Q: The target is a type II toxin-antitoxin system death-on-curing family toxin from Companilactobacillus.

Target sequence: MTKNIKYLSAKEIAIINLGIVGDRHRIKFPNKLEIVETIPKSDFFGKEMYDTIAKKAGILFIKLINLHCFDDGNKRTALISLDMFLDRNGFIINLSESELAEFAIRIAKTDERNLSYDEIYRYIEKNIIYKTFS

Starting nanobody, numbered sequentially along the chain: QVQLQESGGGSVQAGGSLRLSCVASGSIFRNGFRDWYRQAPGKQRELVAGILGDIPIDYGDFVKGRFTISRDNAKNTVYLQMDSLKPEDTAVYYCAAGYRVSAATVYTYWGHGTQVTVSS

Structure prediction before any mutation:
Amino acid sequence: MTKNIKYLSAKEIAIINLGIVGDRHRIKFPNKLEIVETIPKSDFFGKEMYDTIAKKAGILFIKLINLHCFDDGNKRTALISLDMFLDRNGFIINLSESELAEFAIRIAKTDERNLSYDEIYRYIEKNIIYKTFS
Amino acid sequence: QVQLQESGGGSVQAGGSLRLSCVASGSIFRNGFRDWYRQAPGKQRELVAGILGDIPIDYGDFVKGRFTISRDNAKNTVYLQMDSLKPEDTAVYYCAAGYRVSAATVYTYWGHGTQVTVSS
Repeated sequence: MTKNIKYLSAKEIAIINLGIVGDRHRIKFPNKLEIVETIPKSDFFGKEMYDTIAKKAGILFIKLINLHCFDDGNKRTALISLDMFLDRNGFIINLSESELAEFAIRIAKTDERNLSYDEIYRYIEKNIIYKTFS
Repeated sequence: QVQLQESGGGSVQAGGSLRLSCVASGSIFRNGFRDWYRQAPGKQRELVAGILGDIPIDYGDFVKGRFTISRDNAKNTVYLQMDSLKPEDTAVYYCAAGYRVSAATVYTYWGHGTQVTVSS
């Protein structure tokens, strides 16, 4: 089991969306937002389904893009949530803004049934680094 | 503080074009979202276009290929090229810049807006 992971709550994710879109903020599907909160923690008989930081970050990101929890700003919310999840767990994603935008768009344009989840997890794993103090 | 200044608004006949500019100054992070929103009288503010890095990431459904967002990072300026303008595009256009302040806080800076008026 991955130890002491600091997850994002549905409330924190909603606050991120509010910060991005302002008065356009609306939770379109509250039940899907609850799924996004819980899915990185998922286990089956004591075995984590997402057993690395990259997998947890990846499933959070994919679901925020594809479940459309909000009326507006779903891709932008997913990008900031990804950054925040990694940051609070001691990681930085080492990708440019354009690379991050392309990553989000690729996921959004691909039918979820056709996504290679493992490729997405490997892409994150390859591109995160530990934060260093000083 | 971040300050955003829109320019390029004005009056134009239907079918015409305008180019809006948004210059950011102050203590802005180099990386962040830049957006254009618009608000017509009595309506909610709505997204027109958003850009991250050099990649346009969102357009409002009503845009239908008529508008193009772009960015000049050296000048910290974002542009909105508006072609084939319609009377329905009449609104105050706002630029916005969003960035993360802390692990839990996202903040969006808004410009004062520029009026676009499209007459038939």

All structures and binding outcomes here are computed predictions, not measurements.

What does F33L/T108H do to the nanobody?

A: It is predicted to impair binding severely, leaving no reliable pose. Binder Phe33 in CDR1 lies against target Arg76, Leu79 and Ile80, while Thr108 in CDR3 hydrogen-bonds to the target's Gly19 backbone. Leucine is smaller than phenylalanine and histidine lacks threonine's hydroxyl, so either replacement could be responsible.

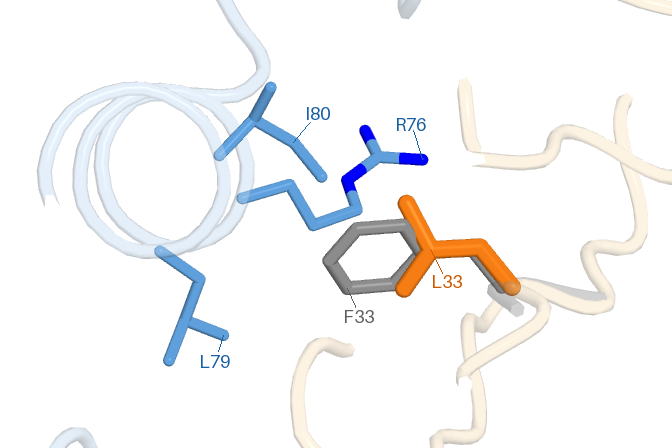
F33L beside target Arg76, Leu79 and Ile80, with the old side chain gray, the new one orange and target residues blue. Each close-up shows one of several predicted models, with close polar atoms joined by dashes; a bond that most other predictions lack is treated as absent in the text.

Q: What about I55V/R100Y?

A: The modelled interface improves, and this variant becomes the template. In CDR2, Val55 keeps isoleucine's contacts with target Ser98, Ala101 and Glu102. In CDR3, Arg100 gives up salt bridges to target Asp83 and Asp87, but Tyr100 rests on Ile80, Asp83 and Met84 and hydrogen-bonds to Asp83. Binder Ala103 also gains target Met84, while Val106 loses Ile80. A ring with a polar tip plausibly suits this mixed surface, though neither replacement is tested alone.

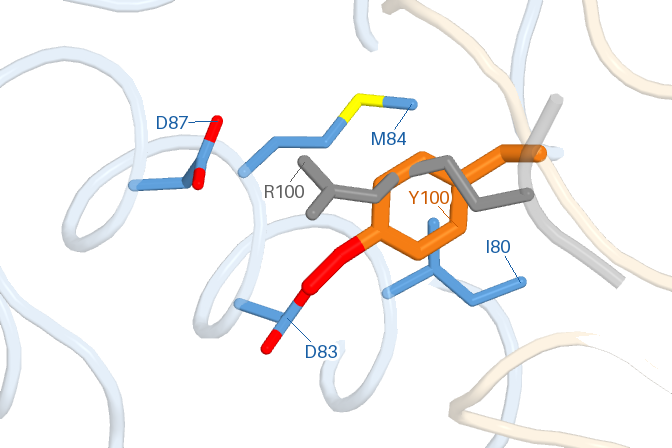
R100Y with target Ile80, Asp83, Met84 and Asp87.

Q: How does R30D/L52D fare?

A: The predicted effect is strongly negative, with no dependable placement. In the template, CDR1's Arg30 pairs with target Asp83, and CDR2's Leu52 touches target Glu97 and Ala101. Both new aspartates would face acidic residues, which suggests repulsion.

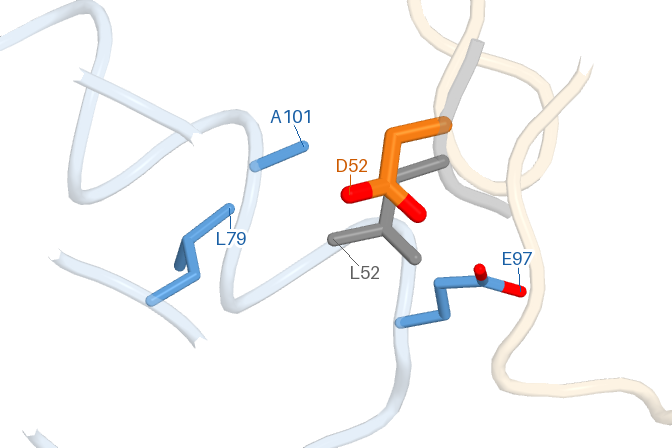
L52D near target Leu79, Glu97 and Ala101.

Q: And G53N/D58N, both in CDR2?

A: This is computed to be very unfavorable, and the pose becomes uncertain. Binder Gly53 only grazes target Glu97 and Ser98, and a side chain there may crowd the loop. Asp58 forms salt bridges with target Lys75 and Arg76, which neutral asparagine cannot reproduce.

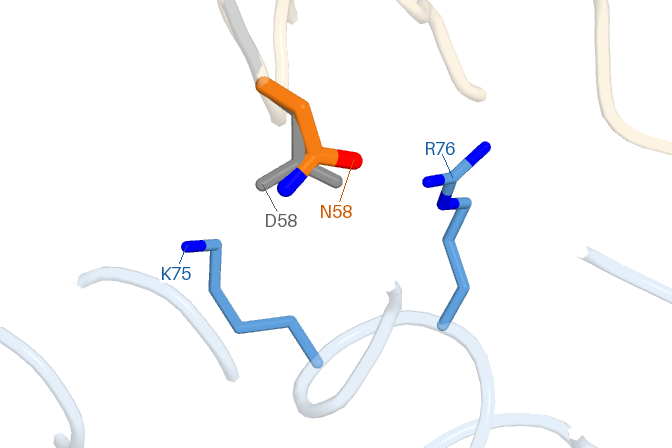
D58N laid onto the template's pose, with target Lys75 and Arg76.

Q: What happens with V55D/D58N?

A: The modelled interface deteriorates sharply, again without a trustworthy pose. Binder position 58 loses its charge, while Asp55 would bring an acid to valine's site against target Ser98, Ala101 and Glu102. The recurrence of D58N casts suspicion on it, but repulsion from Glu102 is also plausible.

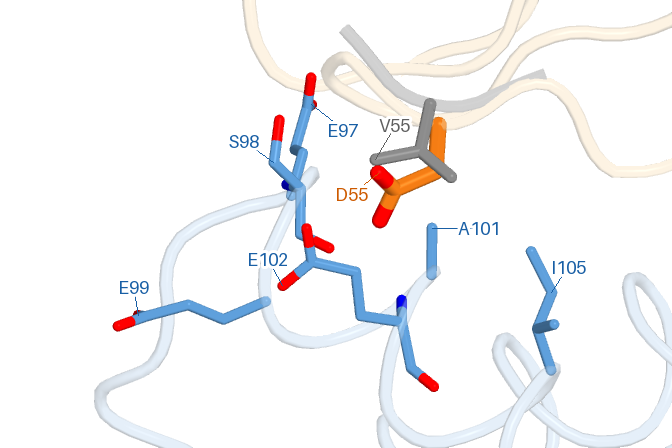
V55D laid onto the template's pose, with target Glu97, Ser98, Glu99, Ala101, Glu102 and Ile105.

Q: What is predicted for D54I/V106I?

A: Predicted binding is essentially unchanged, so the template stays. Binder position 54 in CDR2 keeps its hydrogen bond to target Ser98 through the backbone, which needs no particular side chain. Ile106 in CDR3 covers target Ile16 and Gly19 just as valine does.

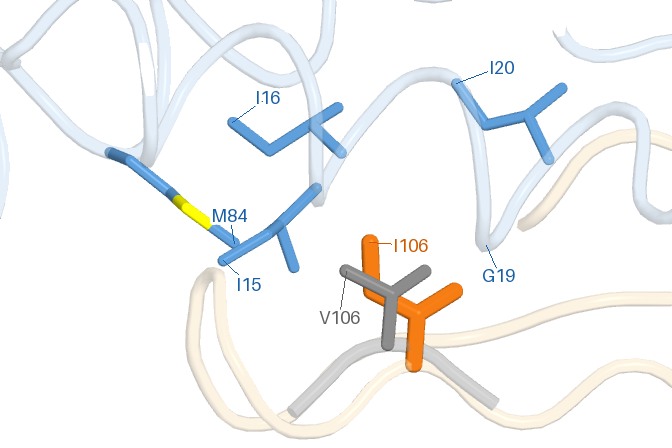
V106I among target Ile15, Ile16, Gly19, Ile20 and Met84.

Q: How about F33D/V106H?

A: The pair is predicted to impair binding greatly. Binder Asp33 forms a salt bridge with target Arg76 but abandons phenylalanine's packing, and His106 has no lasting contact where valine meets target Ile16 and Gly19. Binder Tyr100 also loses target Asp83, and Thr108 its bond to Gly19. The new charge pair apparently cannot repay so much lost contact.

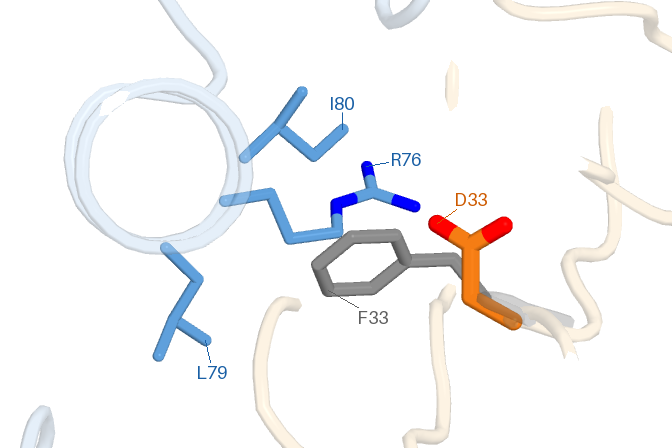
F33D with target Arg76, Leu79 and Ile80.

Q: What does I57V/V106N give?

A: A strongly negative predicted effect. In CDR2, Ile57 contacts target Arg76 and Ala101, whereas Val57 meets Lys75 instead. Binder Asn106 merely brushes target Ile15 and Ile16, and Tyr100 loses its hydrogen bond to target Asp83. A polar amide is probably a poor substitute for valine on that hydrophobic patch.

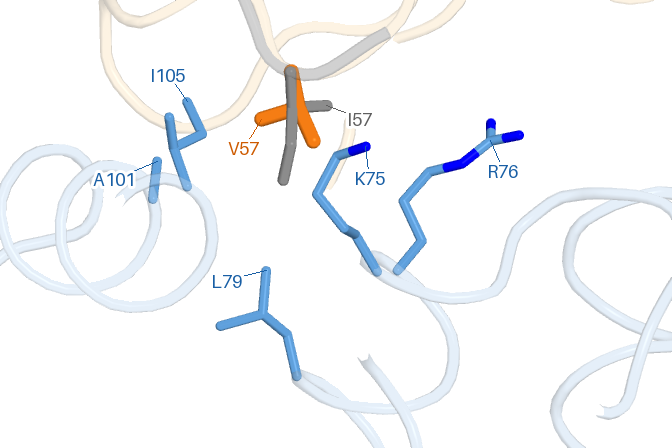
I57V with target Lys75, Arg76, Leu79, Ala101 and Ile105.

Q: And D35N/T108R?

A: It is computed to be highly unfavorable, with no convincing arrangement of the chains. Neutralizing Asp35 in CDR1 removes its salt bridge to target Arg76, and the long Arg108 may not fit where threonine bonds to the target's Gly19 backbone. Their effects cannot be separated.

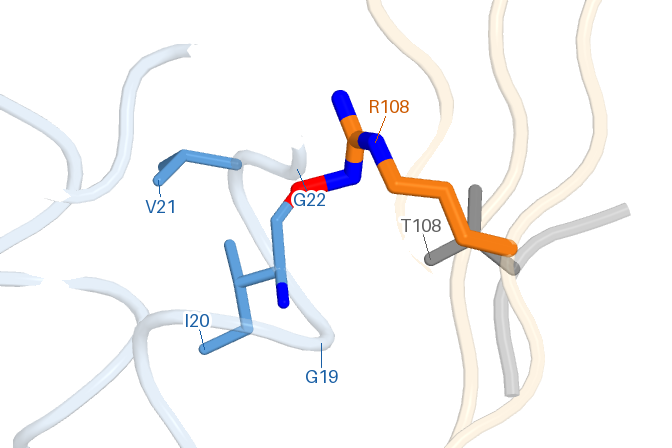
T108R near target Gly19, Ile20, Val21 and Gly22.

Q: What follows from L52E/T108V?

A: The modelled interface deteriorates greatly, and no pose is credible. Binder Glu52 would put a negative charge where leucine touches target Glu97 and Ala101. Val108 keeps threonine's shape but lacks a hydroxyl to offer target Gly19.

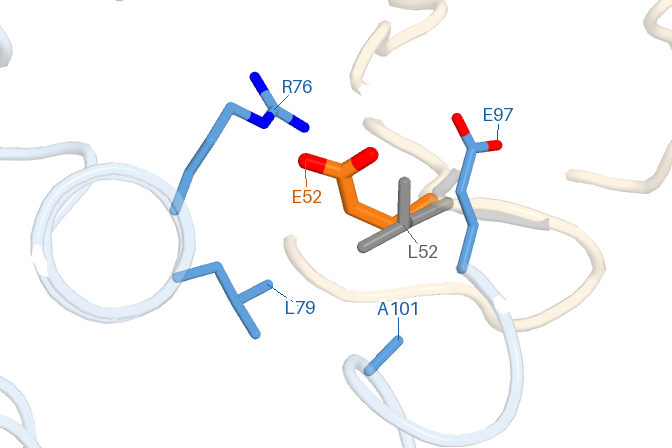
L52E with target Arg76, Leu79, Glu97 and Ala101.

Q: What about G53H/S102Y?

A: This variant is predicted to impair binding heavily and has no settled pose. Binder Gly53 only skims target Glu97 and Ser98, as CDR3's Ser102 does target Met84. Such light contacts explain little, though the rings may be too bulky, or the loop may need glycine's flexibility.

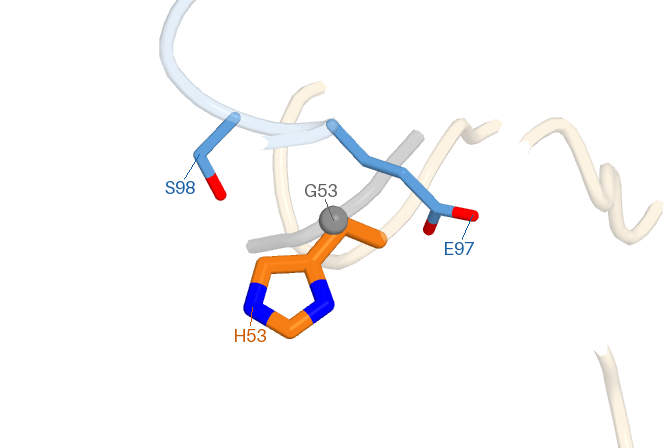
G53H beside target Glu97 and Ser98.

Q: How does R30K/I57V compare with the template?

A: The predicted effect is about neutral, and neither replacement is kept. Binder Lys30 loses arginine's salt bridge to target Asp83 and just grazes Glu97. Val57 retains target Ala101 and trades Arg76 for Lys75. Since I57V is tolerated here, V106N seems the likelier cause of the earlier drop.

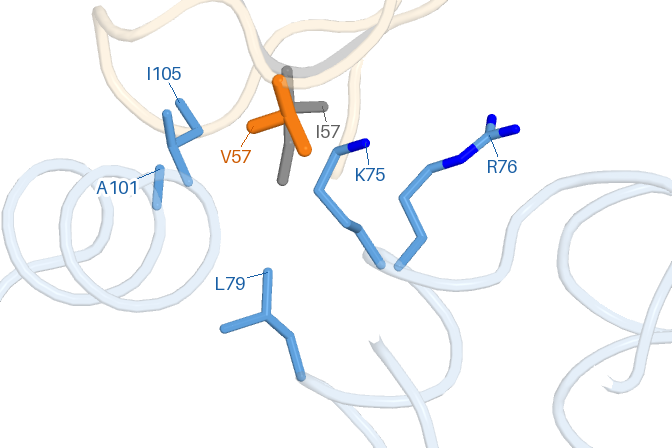
I57V among target Lys75, Arg76, Leu79, Ala101 and Ile105.

Q: What does N31I/V106I do?

A: It is computed to be favorable and becomes the template. In CDR1, Asn31 hydrogen-bonds to target Asp83, whereas Ile31 nestles against Ile80, Asp83 and Leu100. Binder Ile106 keeps target Ile16 and Gly19. V106I belonged to a neutral variant earlier, so the added nonpolar contact at position 31 is the likelier source of the gain.

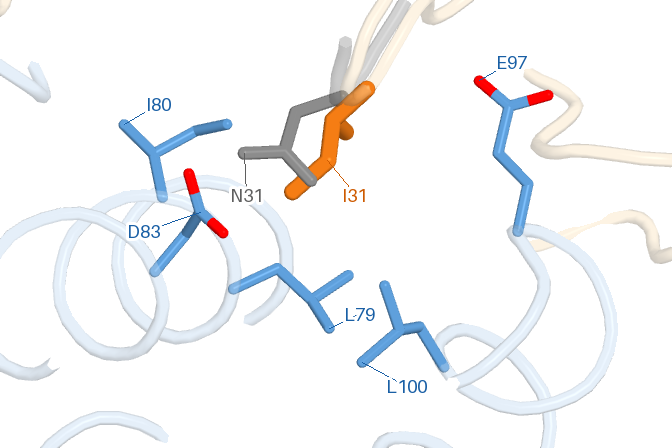
N31I with target Leu79, Ile80, Asp83, Glu97 and Leu100.

Q: And L52I/S102T?

A: The predicted effect is strongly negative. Binder Ile52 still touches target Glu97 and Ala101, and neither serine nor threonine at 102 holds a steady contact. Elsewhere, binder Ile31 loses target Ile80, and Phe33 exchanges target Leu79 for Ile20. Branching near the backbone may shift the loops, but the contacts do not fully explain so large a drop.

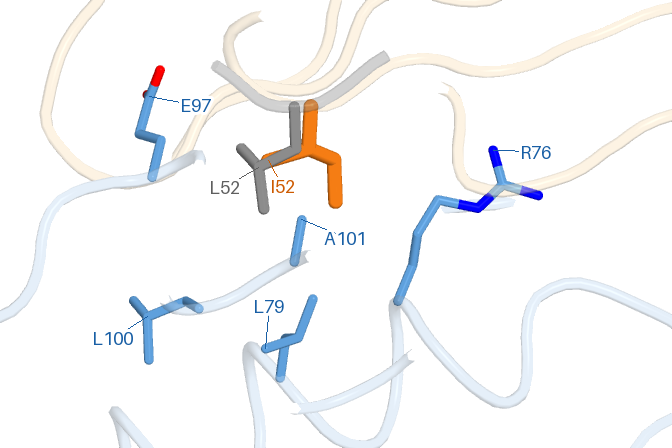
L52I with target Arg76, Leu79, Glu97, Leu100 and Ala101.

Q: What happens with D54L/I106E?

A: The modelled interface deteriorates. Binder Leu54 keeps the backbone bond to target Ser98 but loses a further hydrogen bond that aspartate makes to it in this template. Glu106 only skims target Ile16, Gly19 and Ile80, where isoleucine sits firmly on Ile16 and Gly19. As with histidine and asparagine, a polar side chain seems ill suited here.

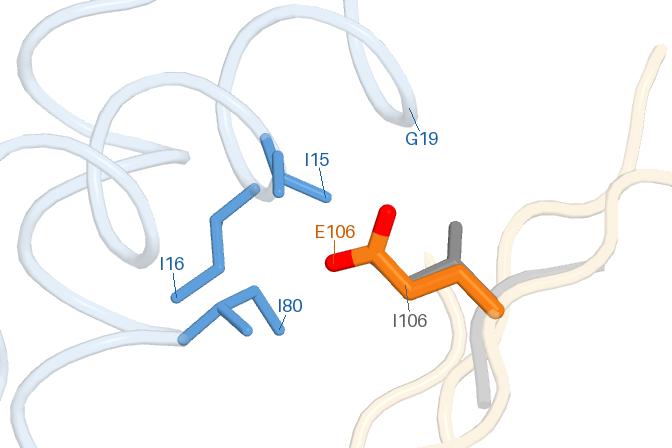
I106E near target Ile15, Ile16, Gly19 and Ile80.

Q: What about F33L/D35T?

A: It is predicted to impair binding. Binder Leu33 holds target Arg76 and Ile80 but loses Leu79, and Thr35 touches Arg76 without aspartate's salt bridge. Binder Tyr37, in the framework, gains hydrogen bonds to target Asp72 and Arg76, and Leu52 reaches target Leu79, while Ile31 loses target Leu100. These adjustments apparently fail to compensate for the missing ring and charge.

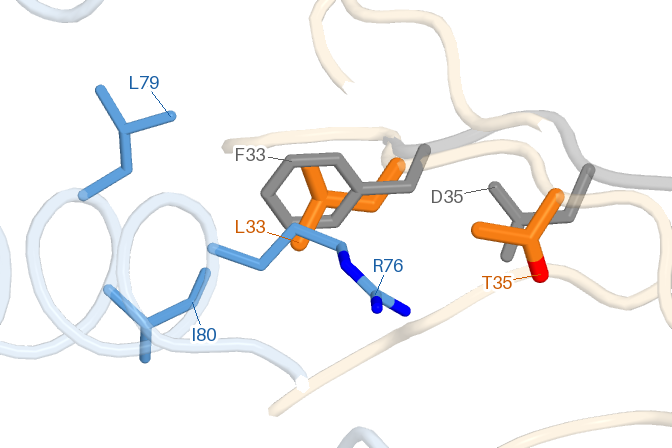
F33L/D35T with target Arg76, Leu79 and Ile80.

Q: How does G98L/Y107I fare?

A: It is computed to be strongly favorable and becomes the template. In CDR3, Gly98 has no stable contact, whereas Leu98 reaches target Ile20. Position 107 makes no lasting contact as either tyrosine or isoleucine. Binder Arg30 also settles against target Asp87, while Ile31 loses target Leu100. Leucine plausibly fills a hydrophobic gap, although Ile107 could help indirectly by shaping the loop.

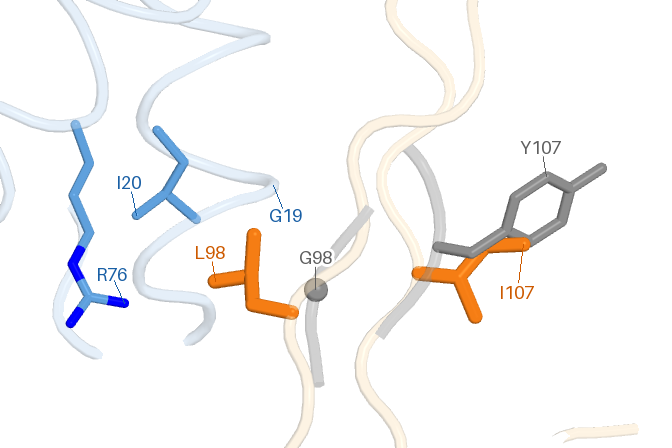
G98L/Y107I with target Gly19, Ile20 and Arg76.

Q: Which design is best overall?

A: That last template, carrying N31I/I55V/G98L/R100Y/V106I/Y107I. It is predicted to bind far better than the starting nanobody, with a confidently modelled interface.

Its sequence: QVQLQESGGGSVQAGGSLRLSCVASGSIFRIGFRDWYRQAPGKQRELVAGILGDVPIDYGDFVKGRFTISRDNAKNTVYLQMDSLKPEDTAVYYCAALYYVSAATIITYWGHGTQVTVSS

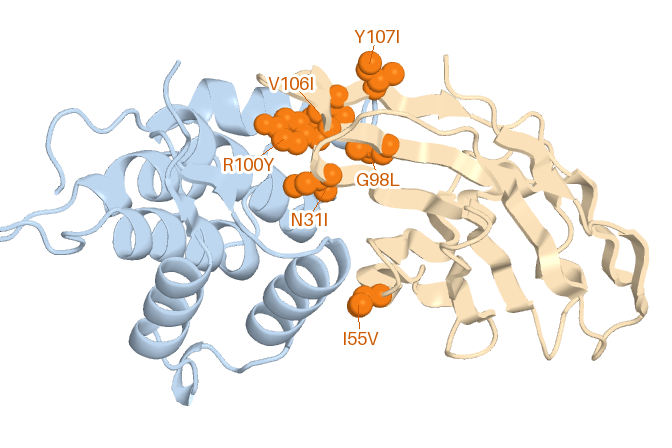
The whole final complex, with the target pale blue, the binder pale orange and side chains that differ from the start as orange spheres.

Q: What does this target want from a binder?

A: The predictions favor nonpolar coverage of its helices, flanked by matched charges. Binder Phe33 covers target Arg76, Leu79 and Ile80, while Ile31 and Tyr100 meet Ile80 and Asp83, with the tyrosine extending to Met84. Leu98 and Ile106 supply aliphatic contact around target Ile16, Gly19 and Ile20. In CDR2, Leu52, Val55 and Ile57 line the target helix from Glu97 to Ile105.

Acidic side chains are favored at binder positions 35 and 58, facing target Arg76 and, for 58, Lys75. Binder Arg30 complements target Asp83 and Asp87, though a variant with lysine there holds level.

Because the replacements come in pairs, the cautions are inferences. The predictions argue against neutralizing binder Asp35 or Asp58, shrinking Phe33, placing acids at 52 or 55, or putting polar residues at 106. They also favor leaving Leu52, Gly53, Ser102 and Thr108 as they are.